A Minibinder on the Helical Face of ArsC1: Side-Chain Chemistry at the Interface

The target was ArsC1, an arsenate-mycothiol transferase from Mycobacteriales. The site studied here posed a problem of scale and polarity. Much of it was helix surface lined with alanines, which offer little for a side chain to grip, with a few larger hydrophobic residues among them. Acidic and basic residues were interspersed, so a binder had to cover shallow greasy ground while keeping its own charges well placed. Structures and outcomes alike were computed; no binding was measured.

The target sequence was: MSTPSVLFVCVKNGGKSQMAAGLMRAAAGDTVTVHSAGIKPGTAVNALSAESLLEVGVDITSETPKPVDPQLVRDVDVVVTLGREAHVDEVPGTTFENWDTDEPSERGIDGIERMRLVRDDIAARVADLAIRLTRQHQEIR

The 94-residue minibinder began as: NKKYSSEDVKNVIRIIINQLSKPYKSKEPTKEDKEEGERLAKLLKKMLEKLSSGEKELTLEDIRELQKFVFALRRLMPDSKEIKKFLKELKKLL

Structure prediction before any mutation:
Amino acid sequence: MSTPSVLFVCVKNGGKSQMAAGLMRAAAGDTVTVHSAGIKPGTAVNALSAESLLEVGVDITSETPKPVDPQLVRDVDVVVTLGREAHVDEVPGTTFENWDTDEPSERGIDGIERMRLVRDDIAARVADLAIRLTRQHQEIR
Amino acid sequence: NKKYSSEDVKNVIRIIINQLSKPYKSKEPTKEDKEEGERLAKLLKKMLEKLSSGEKELTLEDIRELQKFVFALRRLMPDSKEIKKFLKELKKLL
């Protein structure tokens, strides 16, 4: 029985996609294989993103931004883009989703408070995806 | 699109078990932290029991609320004997 797999993509792979990957690893454990990447990878994980996840026991501080691997896009079950600016060309056989995640700065919320709200939005979406990925593999039988 | 089945509730319980089982470094909780953690754990269990019994239909907003409970527990009672006992109780719901 194959383990379902997901690739989370944002622009720099320092914030939202790293947060989604860390939250999925915590939620799904061994039941989902998790990857992340950036369209234009930065140099480091976003410090506020890492801090917000440490508050809830998820550690992404050792992760490194990395570019999208076209072979990985073909190989995973699902690619999730976070935000409106990340684009990955669709390929047959891979499911594509976009999460237009909350942006609290549009209502004047900044800093760690903003990042906590972004984290919580992503966490709910990650939990929902974990449910769906488990359901899809059960339906194969 | 957001329909969830009773089997999905078991998967939610498995997710929560995973989230609470992952070890991480933290400070020792205060007595106040433990008391609040026990209260939240009871609320989380009650909500999961209602979802398991069919008394409440699982929605995306329920998933969001459950995640808030889990995050509060991780912050208040990280890697404690109380969390380990609670995890054993959750596994019985499966």
């Amino acid at each position: 029985m194959s383990t379902p797999s997901v690739l989370f993509v944002c622009v720099k792979n320092g914030g939202k996609s790293q947060m989604a990957a860390g939250l999925m690893r915590a939620a799904a454990g061994d039941t989902v294989t998790v990857h992340s990447a950036g369209i234009k990878p930065g140099t480091a994980v976003n410090a506020l993103s890492a801090e917000s996840l440490l508050e809830v026991g998820v550690d992404i501080t050792s992760e490194t931004p990395k570019p999208v691997d076209p072979q990985l896009v073909r190989d995973v079950d699902v690619v999730v883009t976070l935000g409106r600016e990340a684009h990955v060309d669709e390929v047959p056989g891979t499911t594509f989703e976009n999460w237009d995640t909350d942006e609290p700065s549009e209502r004047g919320i900044d800093g760690i408070e903003r990042m906590r709200l972004v984290r919580d939005d992503i966490a709910a979406r990650v939990a929902d995806l974990a449910i769906r990925l488990t359901r899809q593999h059960q339906e194969i039988r | 699109n957001k329909k969830y089945s009773s089997e999905d509730v078991k998967n939610v319980i498995r997710i929560i078990i995973n989230q609470l089982s992952k070890p991480y470094k933290s400070k020792e909780p205060t007595k106040e932290d433990k008391e609040e953690g026990e209260r939240l754990a009871k609320l989380l269990k009650k909500m999961l029991e209602k979802l398991s019994s069919g008394e409440k239909e699982l929605t995306l907003e329920d998933i969001r609320e459950l995640q808030k409970f889990v995050f509060a527990l991780r912050r208040l009672m990280p890697d404690s004997k109380e969390i380990k006992k609670f995890l054993k109780e959750l596994k019985k719901l499966l």

In the starting model, binder helices 1 and 3 supplied most of the contacts. Each round below applied its mutations to the best design so far, called the reference.

The first round placed glutamine in place of Tyr4 and arginine in place of Lys22, both in binder loops. Tyr4 had hydrogen-bonded to target Asp128 and rested on target Ile131; Lys22 had lain against target Ala26. Carrying this pair, the binder was predicted to attach to the target much less firmly, and the reference stood. The model gave no reliable placement, so no new contacts could be read. Loss of the aromatic ring at position 4 may have contributed.

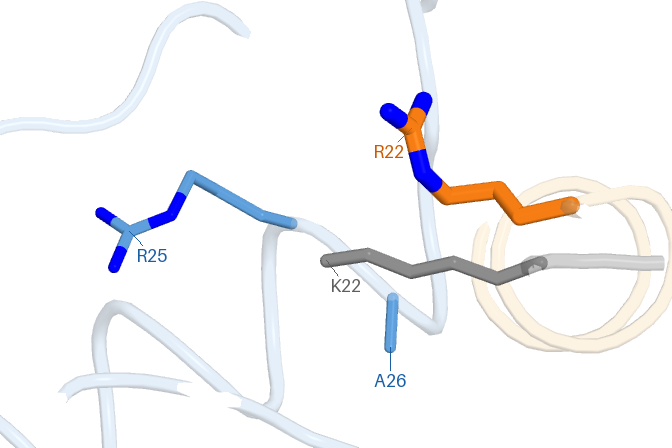
Arginine (orange) in place of binder Lys22 (gray), laid onto the earlier pose, with target Arg25 and Ala26 in blue. In every panel, a dashed line is a polar contact in that particular model; the text follows the consensus of the predictions, so the two can differ.

The second round combined tryptophan in place of Asn18, arginine in place of Gln19 and tryptophan in place of Phe71. Asn18, on helix 1, had hydrogen-bonded to the backbone of target Ala27, and Gln19 had grazed target Ala26 and Ala27. Phe71, on helix 3, had covered target Val56, Arg119 and Ala123. With these three in place, the binder was predicted to underperform the reference by a wide margin, and none was kept. The complex was again not placed with confidence; two bulkier aromatics may have been hard to fit.

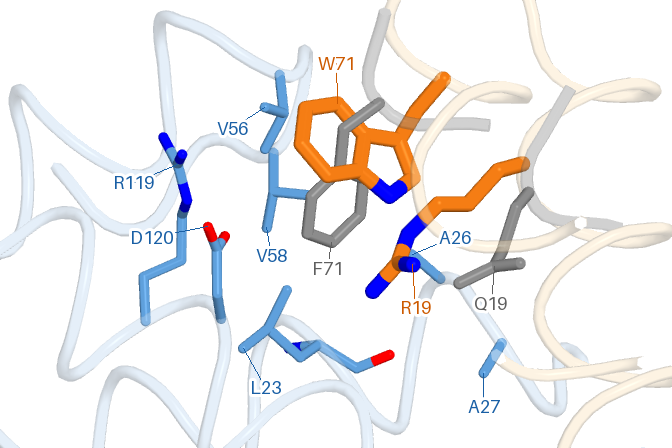
Tryptophan in place of binder Phe71 and arginine in place of Gln19, laid onto the earlier pose near target Ala26, Ala27, Val56 and Arg119.

In the third round, phenylalanine replaced Asp8 and histidine replaced Asn18. Asp8, on helix 1, had formed a salt bridge with target Arg135 and touched target Ile131, while Asn18 held its hydrogen bond to Ala27. Binding to the target dropped sharply, per model, and the reference was unchanged. No dependable pose emerged, but phenylalanine has no charge with which to answer Arg135.

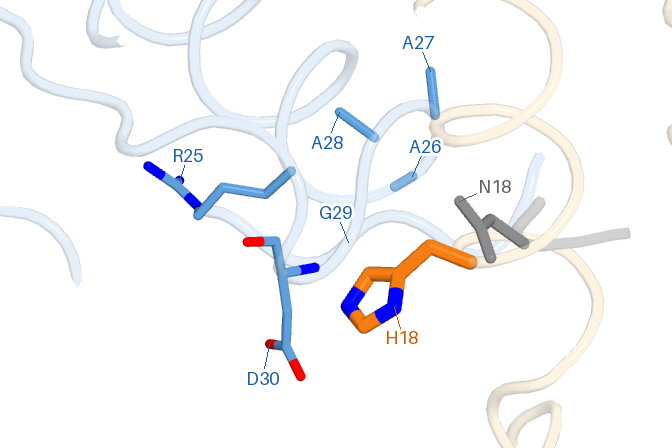
Histidine in place of binder Asn18, laid onto the earlier pose, with target Ala26, Ala27 and Ala28 among the residues drawn.

The fourth round brought glutamine in place of Lys3, tyrosine in place of Asn18 and tryptophan in place of Arg64. Lys3 had only brushed target Arg135, Asn18 was bonded to the Ala27 backbone, and Arg64, on helix 3, had lain along target Ala124. In the triple variant, recognition of the target was predicted to be far poorer, and the reference stayed. The binding mode was too uncertain to interpret in detail, though tyrosine is considerably bulkier than asparagine.

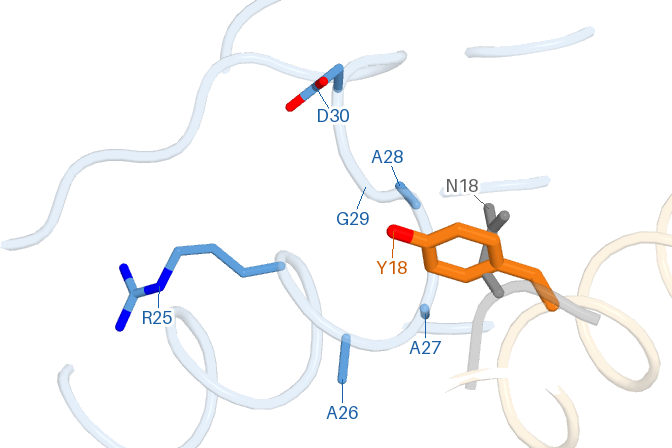
Tyrosine in place of binder Asn18, with target Ala26, Ala27 and Ala28 among the residues drawn.

The fifth round put leucine in place of Arg64 and serine in place of Arg74, both on helix 3. Arg64 had contacted target Ala124, and Arg74 had contacted target Val56. Carrying both, the binder was expected to attach much less firmly, and neither was adopted. Contacts could not be assigned reliably. Both mutations removed a positive charge, and serine is also far shorter than arginine, which may have cost reach toward Val56.

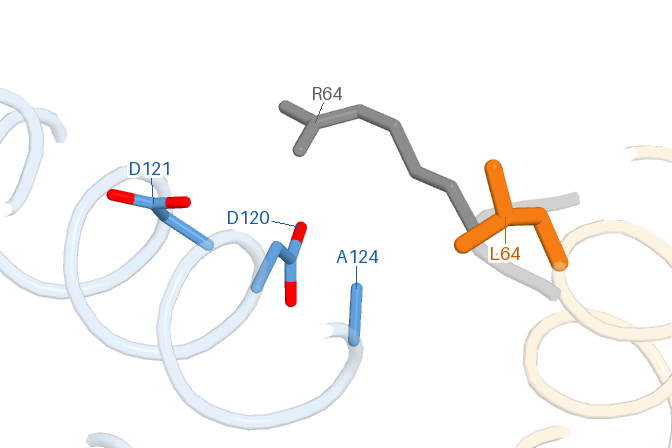
Leucine in place of binder Arg64, laid onto the earlier pose, with target Asp120, Asp121 and Ala124.

The sixth round set leucine in place of Lys22 and tyrosine in place of Leu60. Lys22 had touched target Ala26; Leu60, on helix 3, had made only marginal contact with target Ala124 and Asp128. With both in place, the binder was predicted to outperform the reference, and both were carried forward. Leu22 now lay against target Gly57, while Tyr60 covered Ala124 and Asp128 and hydrogen-bonded to the backbone of target Arg125. Tyrosine's mix of ring and hydroxyl plausibly helped, although the two mutations were not separated.

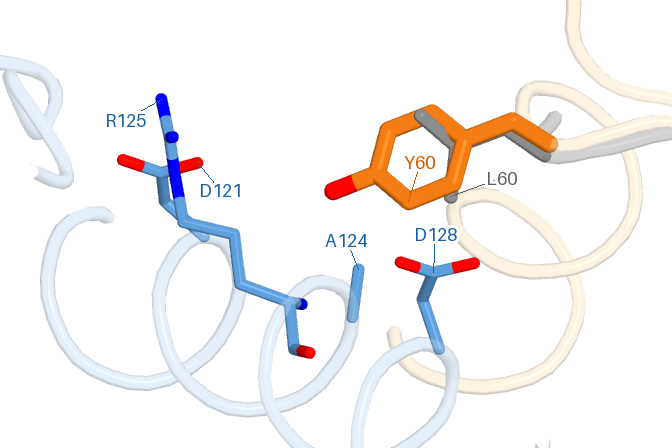
Tyrosine in place of binder Leu60, with target Asp121, Ala124, Arg125 and Asp128.

The seventh round tested phenylalanine in place of Ile15 and tyrosine in place of Ile63. In the new reference, Ile15 sat on target Ala27 and Ala127, and Ile63 on target Ala124. Binding fell steeply, per model, so both isoleucines remained. Phe15 reached target Ala27, Ala130 and Ile131, and Tyr63 reached Ala127 and Ile131, but Tyr60 lost its hydrogen bond and Leu22 its contact with Gly57. The larger rings may have displaced neighboring contacts.

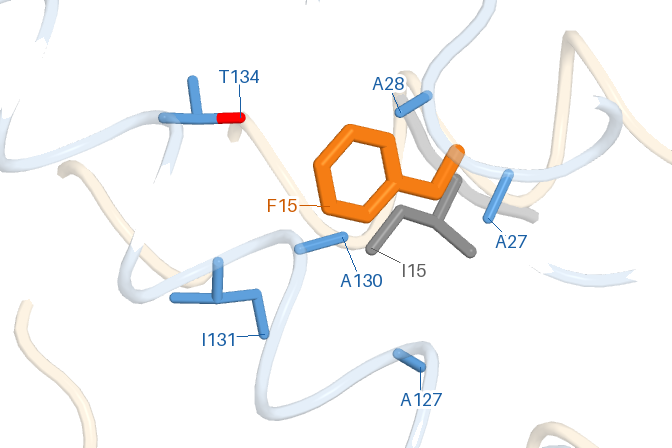
Phenylalanine in place of binder Ile15, with target Ala27, Ala127, Ala130 and Ile131 among the residues drawn.

The eighth round introduced aspartate in place of Ile15, which touched target Ala27 and Ala127, and asparagine in place of Leu22, which touched target Gly57. In this variant, recognition of the target was predicted to be far poorer, and the reference held. The model did not settle on a trustworthy pose. Both mutations exchanged a hydrophobic side chain for a polar one, a likely penalty beside alanines.

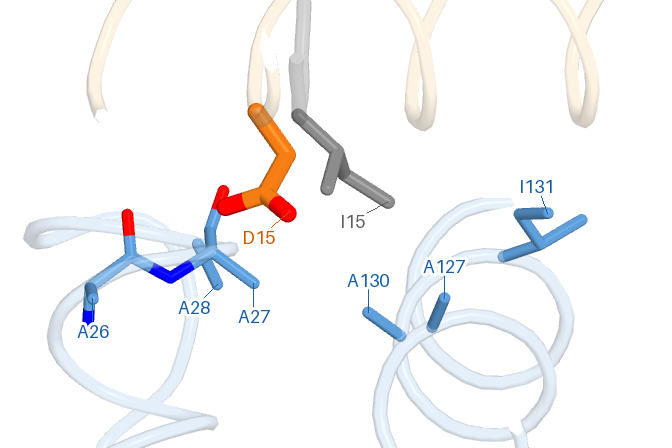
Aspartate in place of binder Ile15, laid onto the earlier pose, with target Ala27, Ala127, Ala130 and Ile131 among the residues drawn.

The ninth round joined methionine in place of Leu22, glycine in place of Tyr24 and alanine in place of Ile83. Leu22 touched target Gly57; Tyr24, in the same loop, hydrogen-bonded to the backbone of target Glu55 and covered Glu55, Val56 and Gly57; Ile83 had no steady contact. Carrying all three, the binder was predicted to attach with about equal firmness, and the reference was retained. Met22 spread over target Ala26, Gly57 and Val58, which may have offset the contacts that Gly24 gave up.

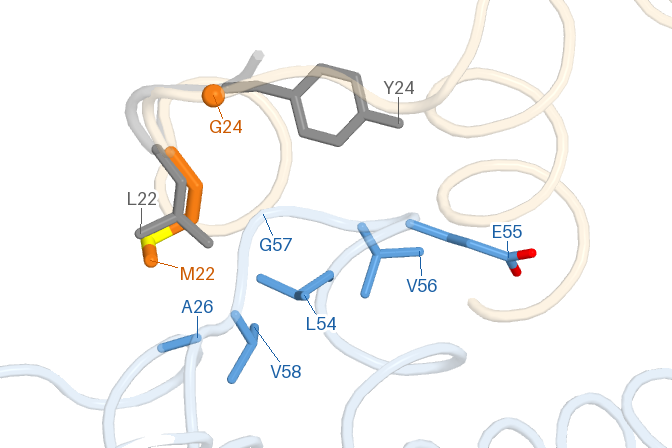
Methionine in place of binder Leu22 and glycine in place of Tyr24, with target Ala26, Glu55, Val56 and Gly57 among the residues drawn.

The tenth round had leucine in place of Tyr4, valine in place of Ile15 and methionine in place of Gln67. Tyr4 bonded to target Asp128 and covered Ile131, Ile15 lay on Ala27 and Ala127, and Gln67, on helix 3, met target Ala123. With the trio in place, the binder was predicted to fall far short of the reference, which did not change. Leu4 merely skimmed target Arg135, Val15 kept only Ala27, and Met67 shifted to Ala127. The binder's Lys2 also lost a salt bridge with Asp128. Leucine cannot replace tyrosine's hydrogen bond, a probable part of the loss.

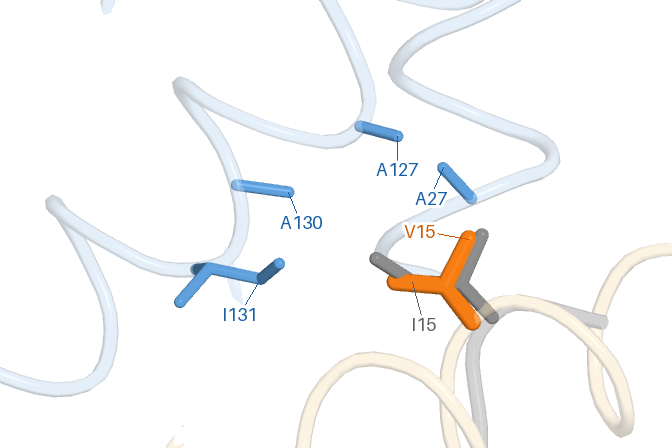
Valine in place of binder Ile15, with target Ala27, Ala127, Ala130 and Ile131.

The eleventh round used glutamate in place of Asp8, proline in place of Gln19 and methionine in place of Leu22. Asp8 paired with target Arg135 and touched Ile131, Gln19 skirted target Ala26 and Val56, and Leu22 met Gly57. Binding dropped heavily, per model, and nothing was carried over. Glu8 and Met22 preserved the listed contacts of their predecessors, yet the hydrogen bonds from Asn18, Tyr24 and Tyr60 disappeared. Proline tends to disrupt helices, and position 19 lies in one, so it is a reasonable suspect.

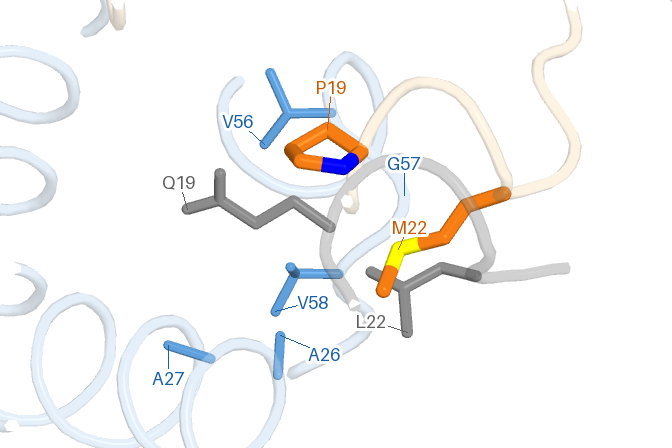
Methionine in place of binder Leu22 and proline in place of Gln19, with target Ala26, Ala27, Val56, Gly57 and Val58.

The twelfth round placed valine in place of Leu22, leucine in place of Phe71 and glutamate in place of Arg74. Leu22 touched target Gly57, Phe71 covered target Leu23, Val56, Arg119 and Ala123, and Arg74 lay on Val56. In this variant, recognition was predicted to be far poorer, leaving the reference as it was. No firm pose was available. Leucine lacks phenylalanine's ring, and glutamate reversed a charge; either could have hurt.

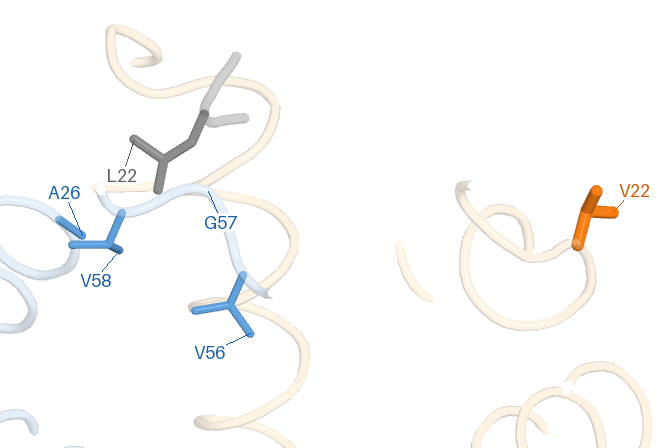
Valine in place of binder Leu22, laid onto the earlier pose, with target Ala26, Val56, Gly57 and Val58.

The thirteenth round paired histidine in place of Val12 with glutamate in place of Tyr60 and valine in place of Ile63. Val12 skimmed target Ile131, Tyr60 covered Ala124 and Asp128 while bonding to the Arg125 backbone, and Ile63 touched Ala124. Carrying them, the binder was expected to attach much less firmly, and the reference survived intact. The interface could not be resolved with confidence, but a negative glutamate near target Asp128 would probably be unfavorable.

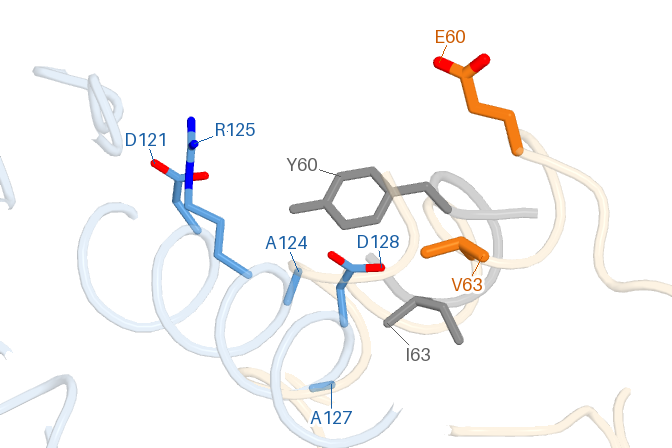
Glutamate in place of binder Tyr60 and valine in place of Ile63, laid onto the earlier pose, with target Ala124, Arg125 and Asp128 among the residues drawn.

The fourteenth round combined isoleucine in place of Asn11, glycine in place of Tyr24 and isoleucine in place of Arg75. Asn11, on helix 1, grazed target Ile131 and Thr134; Tyr24 held its Glu55, Val56 and Gly57 contacts; Arg75, on helix 3, touched target Glu55 and Arg116, the latter a like charge. With these in place, the binder was predicted to outperform the reference, and all three were carried forward. Ile11 covered Ile131, Thr134 and Arg135, Ile75 met Val56, and Gly24 made no steady contact. Added hydrophobic cover and relief from the like charge may explain the gain, but the contributions were not isolated.

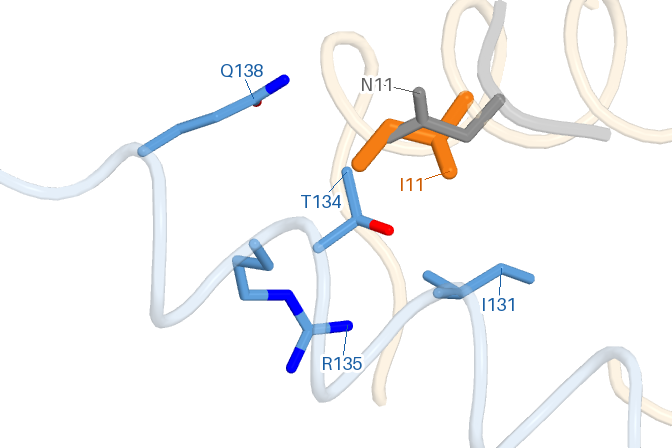
Isoleucine in place of binder Asn11, with target Ile131, Thr134, Arg135 and Gln138.

The fifteenth round tried threonine in place of Asp8, which paired with target Arg135 and touched Ile131, and valine in place of Ile15, which rested on Ala27. Binding to the target fell far, per model, and the reference was kept. Thr8 hardly met Ile131 or Arg135, while Val15 still touched Ala27. Tyr4 lost Ile131, and the hydrogen bonds of Tyr60 and Arg74 vanished. Threonine's lack of charge was a likely contributor.

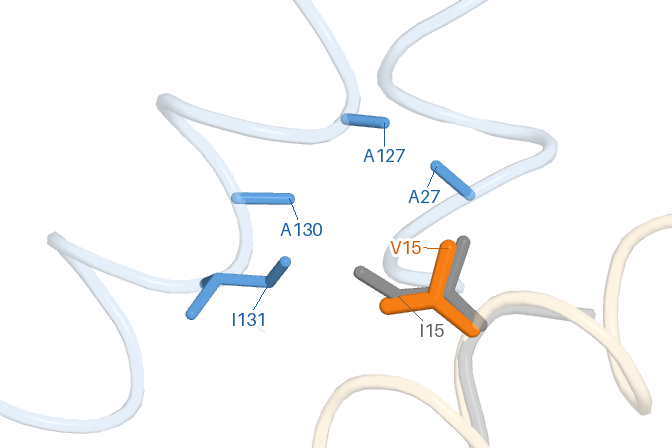
Valine in place of binder Ile15, as modelled beside target Ala27, Ala127, Ala130 and Ile131.

The sixteenth round put methionine in place of Asp8 and tyrosine in place of Ile11, whose contacts were target Ile131, Thr134 and Arg135. In the double variant, recognition of the target was predicted to be far poorer, so Asp8 and Ile11 stayed. Met8 still touched Ile131 and Arg135, but without a salt bridge; Tyr11 kept Ile131 and Thr134 and lost Arg135. The missing charge pair is the simplest explanation.

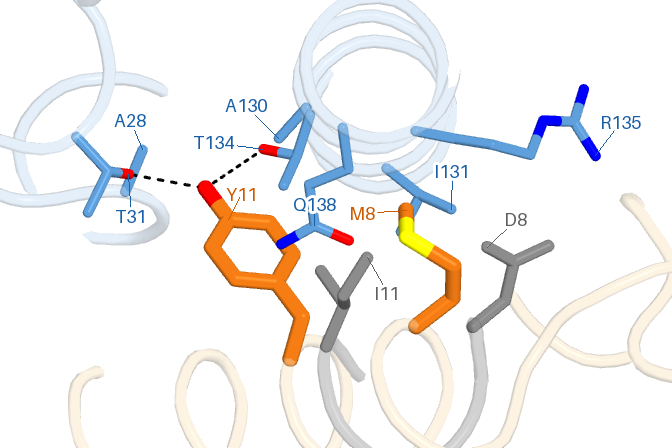
Tyrosine in place of binder Ile11 and methionine in place of Asp8, with target Ile131, Thr134 and Arg135 among the residues drawn.

The seventeenth round exchanged Leu22 for isoleucine and Ile75 for methionine. Leu22 touched target Ala26, and Ile75 touched Val56. Carrying both, the binder was predicted to attach with about equal firmness, and the reference was not replaced. Each newcomer kept its predecessor's contact, and Lys2 gained one with Asp128, consistent with exchanges between similar hydrophobic side chains.

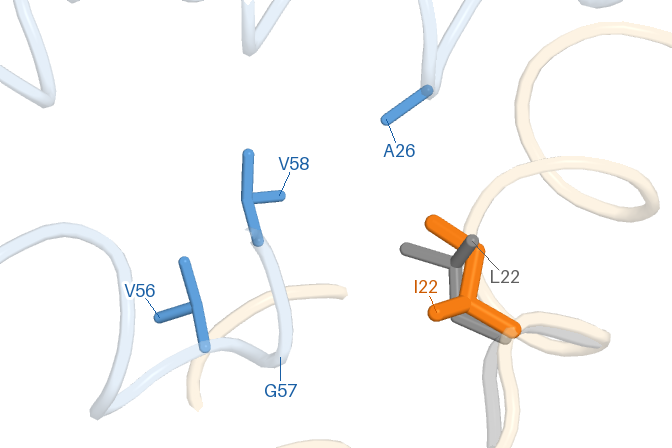
Isoleucine in place of binder Leu22, with target Ala26, Val56, Gly57 and Val58.

The best design was therefore the reference from the fourteenth round, carrying Ile11, Leu22, Gly24, Tyr60 and Ile75. It was predicted to bind far better than the starting design.

The final sequence was: NKKYSSEDVKIVIRIIINQLSLPGKSKEPTKEDKEEGERLAKLLKKMLEKLSSGEKELTYEDIRELQKFVFALRILMPDSKEIKKFLKELKKLL

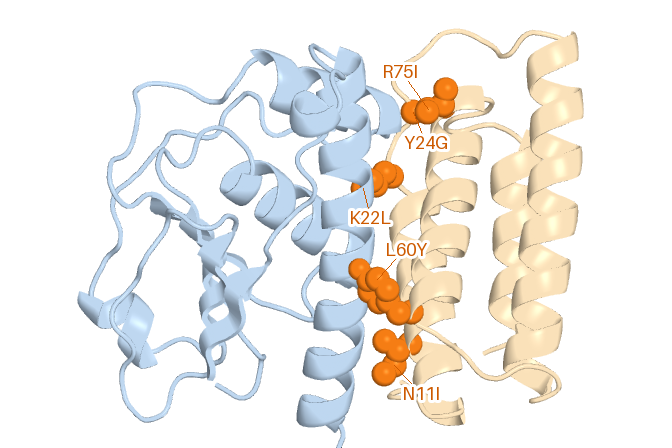
The whole final complex, with the target pale blue, the binder pale orange and the side chains that differ from the start shown as orange spheres.

Taken together, the predictions favored a binder that covers the alanine-rich helices with moderate hydrophobic side chains and keeps a few polar anchors. Position 8 appeared to want aspartate opposite target Arg135: phenylalanine, glutamate, threonine and methionine all appeared in much weaker variants. Position 18 seemed to favor asparagine, bonded to the Ala27 backbone, over tryptophan, histidine or tyrosine. Position 4 favored tyrosine, and position 60 tyrosine over leucine or glutamate. Isoleucine was favored at 15, where larger, smaller and charged replacements all accompanied losses, and at 11, where it gave broader contact than asparagine. Phenylalanine at 71 and arginine at 64 and 74 were also best left alone. Position 22 accepted leucine, and methionine or isoleucine in some combinations; position 75 accepted isoleucine or methionine, and glycine was tolerated at 24. Since every round changed several residues at once, these preferences remain provisional. What the predictions advise against is bulk beside the small alanines, acidic groups near target Asp128, and the loss of the charge facing Arg135.